Designing a minibinder for a ComFB family protein

The target is a late competence development ComFB family protein from Bacillota.

Target sequence: MPGYQNVMELLVEQMYSSVVSTLDCCACPLCKADIMAYALNQLPPKYVALREGEAYPKLFILQKEYRTRVAAALVHAAAVVRENPRHGPEDYVAPGK

Starting binder sequence: SEAARRAKNLAEIKHLIRFMKTTKKKIKADAARLKRVQKAIRRVRGKGDEEKLMRLEMEEDLVENLLLVNQLQYALAAATLPRRIAAQ

A model of the two together, with the target as the first chain:
Amino acid sequence: MPGYQNVMELLVEQMYSSVVSTLDCCACPLCKADIMAYALNQLPPKYVALREGEAYPKLFILQKEYRTRVAAALVHAAAVVRENPRHGPEDYVAPGK
Amino acid sequence: SEAARRAKNLAEIKHLIRFMKTTKKKIKADAARLKRVQKAIRRVRGKGDEEKLMRLEMEEDLVENLLLVNQLQYALAAATLPRRIAAQ
Repeated sequence: MPGYQNVMELLVEQMYSSVVSTLDCCACPLCKADIMAYALNQLPPKYVALREGEAYPKLFILQKEYRTRVAAALVHAAAVVRENPRHGPEDYVAPGK
Repeated sequence: SEAARRAKNLAEIKHLIRFMKTTKKKIKADAARLKRVQKAIRRVRGKGDEEKLMRLEMEEDLVENLLLVNQLQYALAAATLPRRIAAQ
């Protein structure tokens, strides 16, 4: 079944995954989801239609184009999530563990 | 309570100071690593070893991303620290 994808989701995931040890925030799955969601809400959506299983072949080029904006969104989101934790300190997971 | 708030804020101040020191070291190390990777790319470009060039370009991209994120985080911490100190 063909689908569609907001490429910004792929870019944010790629940037977070490639630099996760660098972010100043808890690395638990909940905090990661909060950071990703907050960052995505600060970025313009970019939807493309994809065949099932198809990778977006220009993702590398788009990453270079949006790098600074995506990085700034992630850094800002990490600061917001750090200031507004949804779990206690006992659930904290250090980045790059 | 006010004592609990002050203790939490002080812990955050100490965290920011340590984070800035650590992040500054990462920035310096990544900047040096980027220069080495870029030099390696220049040496390999045009010699027909496309696999090695691709690996070096992927490393360049990773290091550029790490450096950018660390620089942004350092700048944010540096802007935040005075506010936390004033709130103490």

The structures here are computed rather than measured, so read every effect on binding as a prediction.

What happens when the starting binder receives Glu12Arg and Leu68Phe? The pair is predicted to impair binding severely, and the model cannot place the variant reliably. In the parent, the best design so far, Glu12 on helix 1 forms a salt bridge with target Arg82, while Leu68 on helix 2 rests against target Arg67, Thr68 and Ala71. Arginine could turn that attraction into repulsion, and phenylalanine may be too bulky. Either could be responsible.

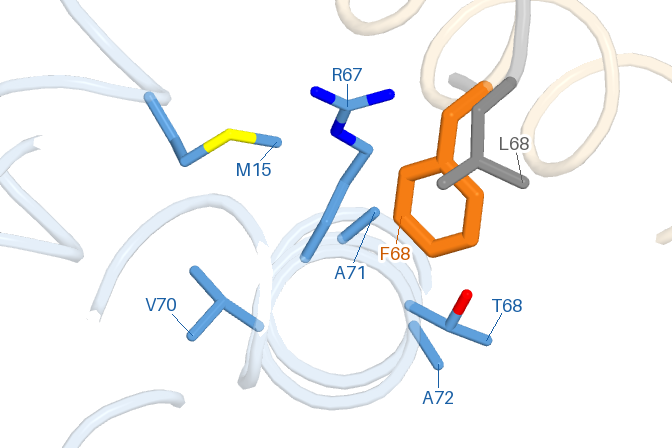
Leu68Phe overlaid on the parent's pose near target Arg67, Thr68 and Ala71, with the old side chain gray, the new one orange and target residues blue. Throughout, dashed lines are the polar contacts of just the one model drawn; some don't hold up in repeat predictions, and the text doesn't count them.

How does the binder fare with Glu64Gln and Gln73Phe, both on helix 2? Predicted binding is greatly impaired, and no dependable arrangement emerges. Glutamine lacks the charge with which Glu64 pairs with target Arg67. Gln73 hydrogen-bonds to the backbone of target Thr22 and Asp24 while lying against Leu23 and Val75. A phenyl ring cannot make those bonds, a plausible cost, although this trial does not separate the mutations.

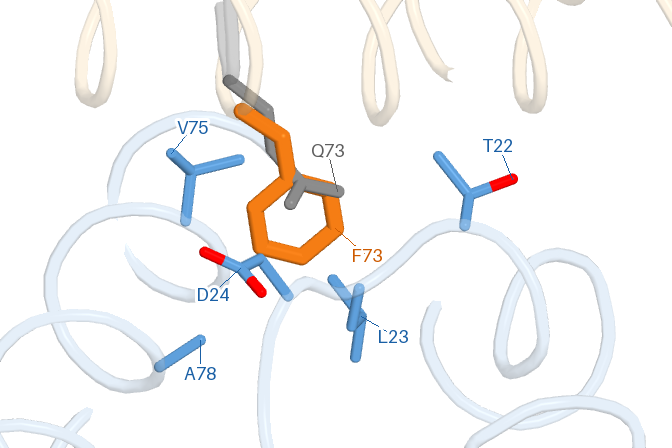
Gln73Phe superimposed on the parent's pose, with target Thr22, Leu23, Asp24 and Val75.

What do Asp61Val and Arg83Lys do to the same helix? They are predicted to impair binding sharply, leaving the binder's placement uncertain. Asp61 forms a salt bridge with target Arg67, which nonpolar valine cannot keep. Binder Arg83 has no lasting contact with the target, and lysine preserves its charge. That makes position 61 the likelier cause, particularly as valine also suits helices poorly.

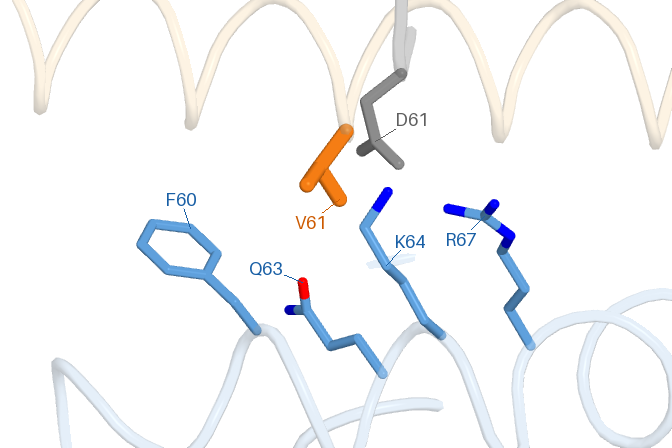
Asp61Val beside target Gln63, Lys64 and Arg67.

What follows from Lys26His on helix 1 and Leu68Ile on helix 2? The model predicts heavily impaired binding and finds no convincing fit. Binder Lys26 only grazes target Ser21, whereas Leu68 lies against target Arg67, Thr68 and Ala71. Isoleucine has leucine's size but branches nearer the backbone. Along with the phenylalanine result, this hints that shape matters at position 68, though neither replacement is tested alone.

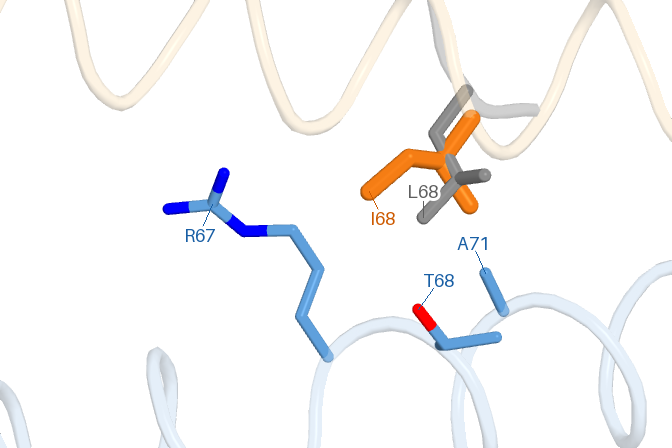
Leu68Ile laid over the parent's pose, next to target Arg67, Thr68 and Ala71.

How about Lys26Asn on helix 1 with Val63Ala on helix 2? This combination is predicted to improve binding greatly, and it becomes the parent. Binder position 26 loses its faint touch on target Ser21, and position 63 makes no regular contact before or after. Elsewhere, binder Asn70 goes from resting against target Thr22 to hydrogen-bonding with it. Alanine favors helices and might help the binder settle, but the contacts do not fully explain so large a gain.

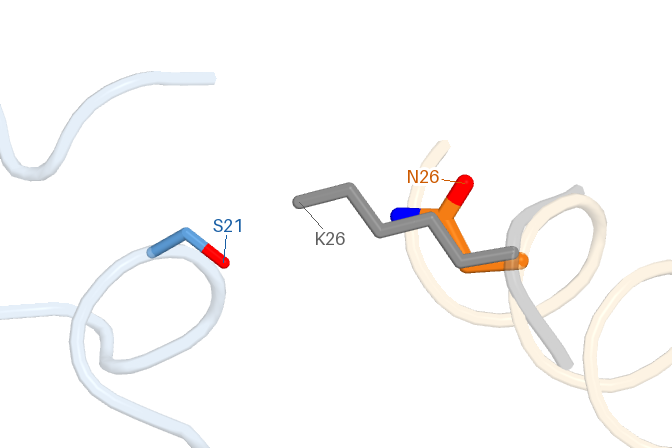
Lys26Asn with target Ser21.

What is the effect of Leu62Asn and Gln73Leu on helix 2? A steep loss of binding is predicted, with no trustworthy model of the complex. Binder Leu62 covers target Ser18, and asparagine offers a smaller, polar surface in its place. Leucine at 73 could in principle still meet target Leu23 and Val75, but like phenylalanine it cannot hydrogen-bond through its side chain. Both results fit a need for glutamine's amide there, without proving it.

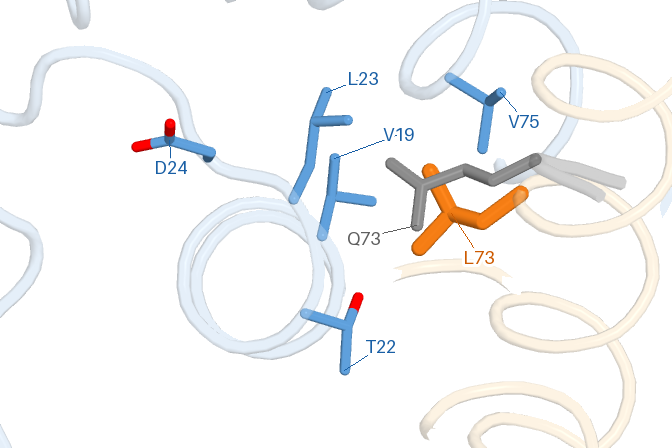
Gln73Leu among target Thr22, Leu23, Asp24 and Val75.

What if neighboring helix 2 residues change, through Asn65Val and Leu66Ile? These mutations are predicted to impair binding drastically, and the variant's position is unresolved. In the parent, Asn65 sits against target Met15 and Ser18 and hydrogen-bonds to Ser18 and Arg67, while Leu66 meets target Val19. Valine cannot supply those bonds. Both replacements also branch close to the backbone, which may strain the helix where it meets the target.

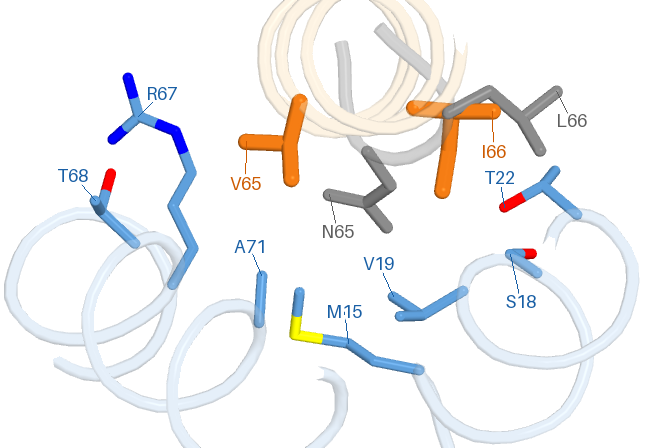
Asn65Val and Leu66Ile facing target Met15, Ser18, Val19 and Arg67.

How do Phe19Arg on helix 1 and Thr80Glu on helix 2 affect the parent? Binding is predicted to be strongly impaired. Like Phe19, the arginine lies against target Asp24, and it adds a salt bridge there, but it also brings positive charge near target Arg82. Binder position 80 stays out of the interface. Meanwhile, binder Asn70 loses its hydrogen bond to target Thr22, and Gln73 its bond to the Asp24 backbone. These costs may outweigh the new bridge.

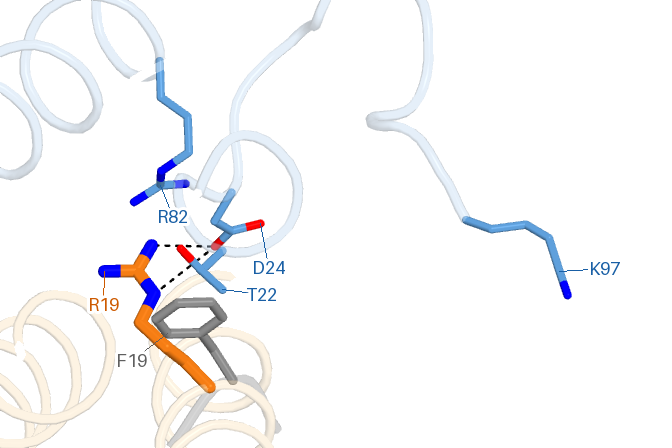
Phe19Arg near target Thr22, Asp24 and Arg82.

What comes of Asp30Glu on helix 1 and Ala79Glu on helix 2? They are predicted to improve binding, so both are carried forward in a new parent. Neither position contacts the target consistently, before or after, and the one interface change is a lost hydrogen bond from binder Asp61 to target Gln63. The contacts therefore do not explain the gain. Glutamate suits helices better than aspartate, and extra negative charge might stabilize this lysine- and arginine-rich binder.

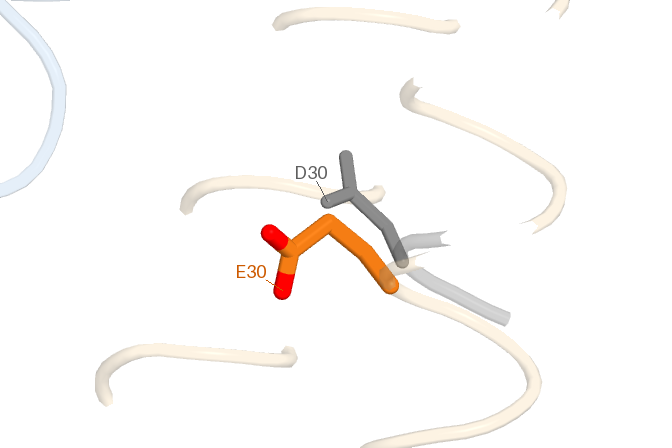
Asp30Glu, with no target residue near enough to be drawn.

Where do Phe19Asp on helix 1 and Leu72Val on helix 2 lead? The prediction is that they impair binding badly. Asp19 forms a salt bridge with target Arg82 but gives up phenylalanine's contact with Asp24. Val72 still reaches target Ala71, Ala72 and Val75, though with a shorter side chain.

The surrounding interface shifts too. Binder Lys8 gains contacts with target Glu83 and Asn84, but Glu12 approaches the like-charged Glu83, and binder His15, Leu62 and Glu64 stop packing against target Asp24, Ser18 and Arg67, respectively. Both charges at position 19 have now made salt bridges in poorer designs, suggesting that the ring's fit may be worth more.

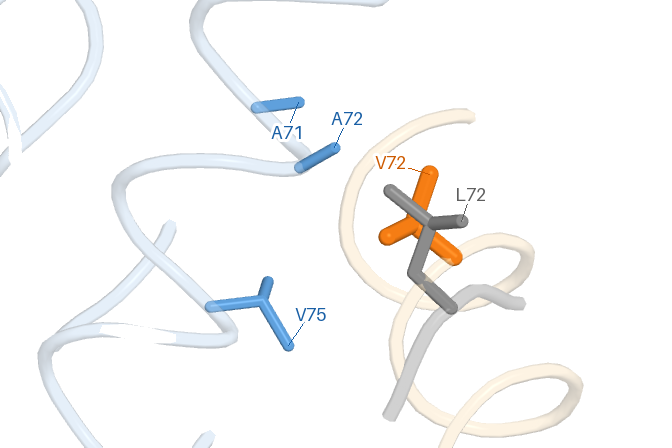
Leu72Val opposite target Ala71, Ala72 and Val75.

What happens when Leu72Val is paired with Asn65Arg instead? Modeled binding is again much impaired, this time without a credible placement. Arginine replaces the compact amide that hydrogen-bonds to target Ser18 and Arg67 with a long side chain that could crowd the site and repel Arg67. Valine may also cover target Ala71, Ala72 and Val75 less fully than leucine, so the loss cannot be assigned to one mutation.

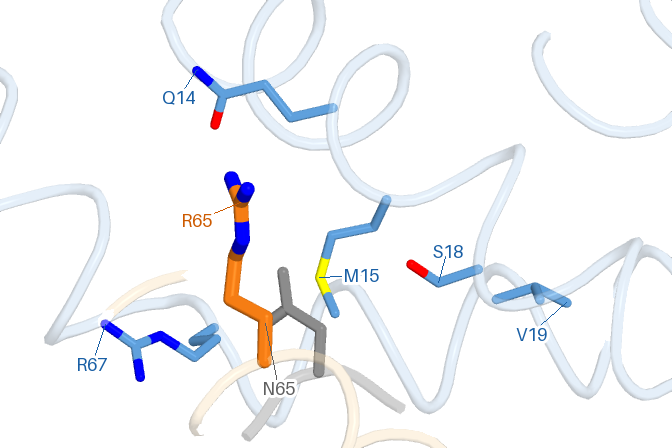
Asn65Arg surrounded by target Met15, Ser18 and Arg67.

How does the parent respond to His15Arg on helix 1 and Glu64Lys on helix 2? Predicted binding is about the same, and the parent is kept. Arg15 exchanges histidine's hydrogen bond to target Asp24 for a salt bridge and still leans on target Arg82, despite their matching charges. Lys64 stays against target Arg67 but replaces a salt bridge with a like-charge encounter, and binder Glu12 nears target Glu83. Gains and losses may cancel, or these charges may matter little.

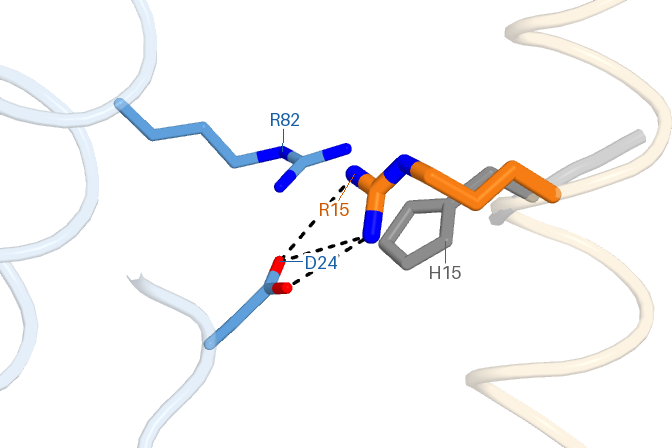
His15Arg with target Asp24 and Arg82.

What about Glu12Arg on helix 1 together with Leu72Ile on helix 2? The two are predicted to impair binding profoundly, and the model settles on no clear arrangement. As in the first trial, arginine removes the negative partner of target Arg82. Isoleucine remains nonpolar but presents a different shape to target Ala71, Ala72 and Val75. The repeated result casts suspicion on Glu12Arg, though each time another interface residue changes too.

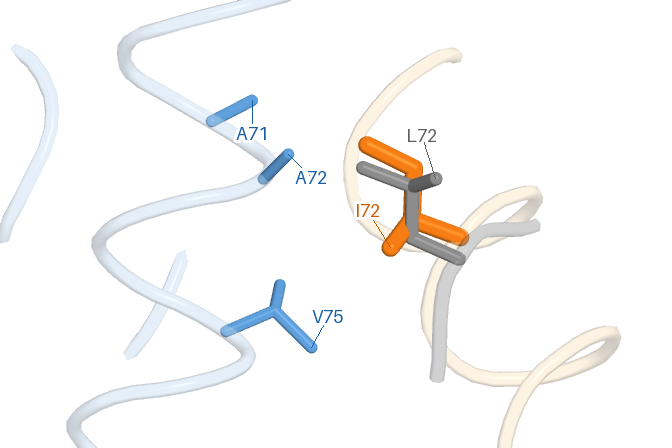
Leu72Ile beside target Ala71, Ala72 and Val75.

And if Leu72Ile comes with His15Glu? The outcome is a large predicted impairment, with the binder's position again in doubt. His15 hydrogen-bonds to target Asp24 and lies against both Asp24 and Arg82. Histidine and arginine can donate a hydrogen bond to aspartate, whereas glutamate would tend to repel it. The helix 2 mutation may contribute as well, since every variant replacing binder Leu72 has fared much worse.

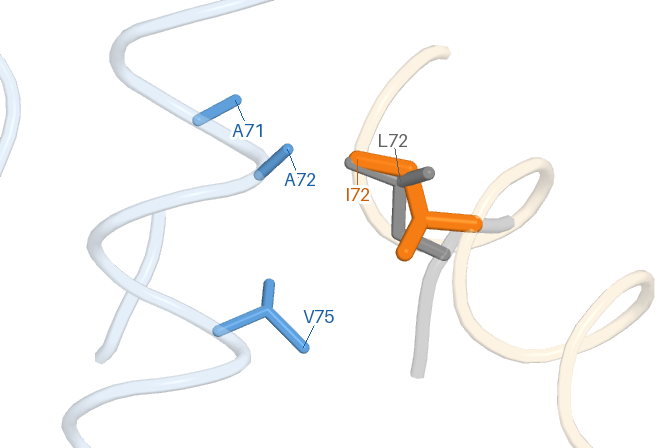
Leu72Ile and the nearby target residues Ala71, Ala72 and Val75.

What does His15Arg do alongside Gly48Asp, in the loop between the binder's helices? The pair is predicted to leave binding essentially unchanged, so neither is adopted. Arg15 again bridges to target Asp24 while resting against positive Arg82, and position 48 remains clear of the target. Binder Asn26 gains a hydrogen bond to target Thr22, and Gln73 now packs against Asp24, without evident benefit. Since arginine looks roughly neutral here, Glu64Lys probably cost little earlier.

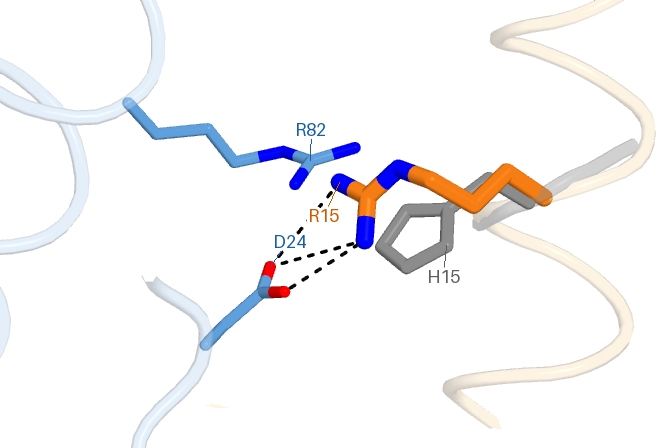
His15Arg next to target Asp24 and Arg82.

What is the result of shortening two helix 2 side chains with Leu66Ala and Asn70Ser? This is predicted to impair binding, though less than the earlier losses. Binder Leu66 packs against target Val19, which alanine scarcely reaches. Binder Asn70 hydrogen-bonds to target Thr22, which serine only brushes. Both positions appear to need enough length to span the gap, although their separate contributions are unknown.

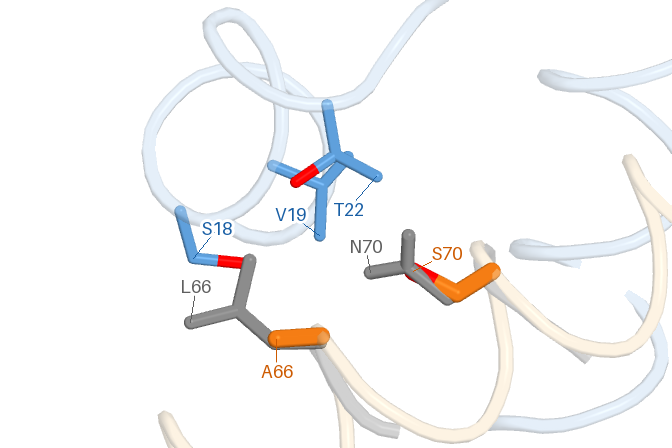
Leu66Ala and Asn70Ser across from target Ser18, Val19 and Thr22.

What do Asn26Glu and Arg42Lys bring to helix 1? Binding is predicted to be severely impaired, and the complex cannot be modeled with confidence. In the parent, Asn26 makes only glancing contact with target Thr22, and Arg42 has no persistent partner on the target. Such sparse contacts do not explain the loss, though they show that a design can be sensitive to changes outside its main interface.

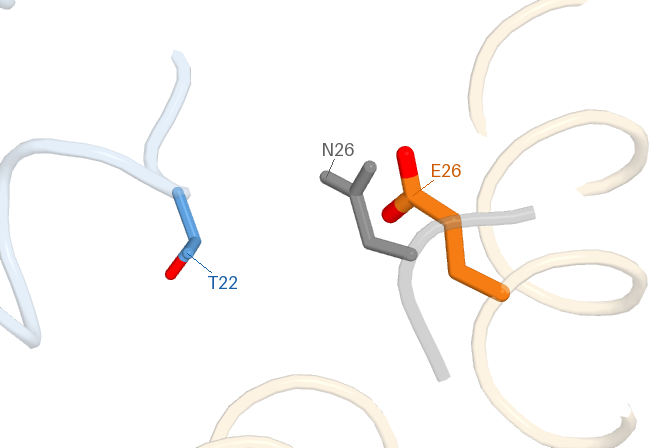
Asn26Glu with target Thr22.

The best design overall carries Lys26Asn, Asp30Glu, Val63Ala and Ala79Glu. It is predicted to bind far better than the starting binder, and its interface is modeled with confidence.

Final binder sequence: SEAARRAKNLAEIKHLIRFMKTTKKNIKAEAARLKRVQKAIRRVRGKGDEEKLMRLEMEEDLAENLLLVNQLQYALAAETLPRRIAAQ

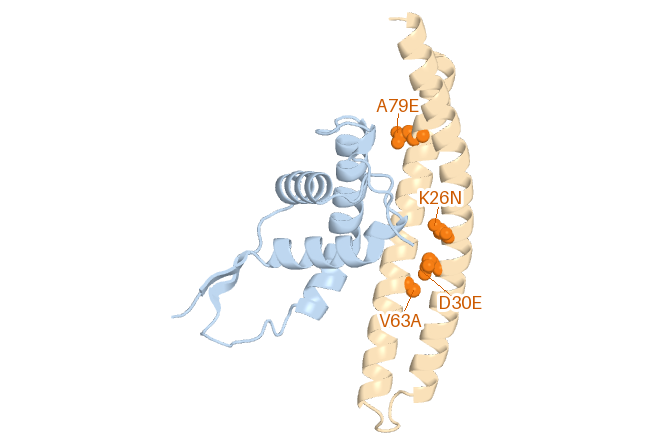
The whole final complex, with the target pale blue, the binder pale orange and side chains that differ from the start as orange spheres.

For this target, the predictions favor a largely nonpolar face on binder helix 2. Leucines at 62, 66, 68 and 72, together with Val69, cover target Ser18, Val19 and the stretch from Arg67 to Val75. Polar side chains complete that face: Asn65 bonds to target Ser18 and Arg67, Asn70 to Thr22, and Gln73 to the backbone of Thr22 and Asp24. Binder Asp61 pairs with target Arg67, while the charge at 64 seems negotiable. Binder Arg84 pairs with target Glu83 but is untested.

On helix 1, the predictions favor Glu12 opposite target Arg82, and Phe19 plus histidine or arginine at 15 beside target Asp24. They discourage reshaping or shortening the interface leucines, replacing the hydrogen-bonding amides, and placing positive charge at 12, negative charge at 15 or either charge at 19. Because every trial changes two residues, these preferences remain inferences. Both predicted gains come from keeping the main contacting residues and adjusting positions that touch the target little or not at all.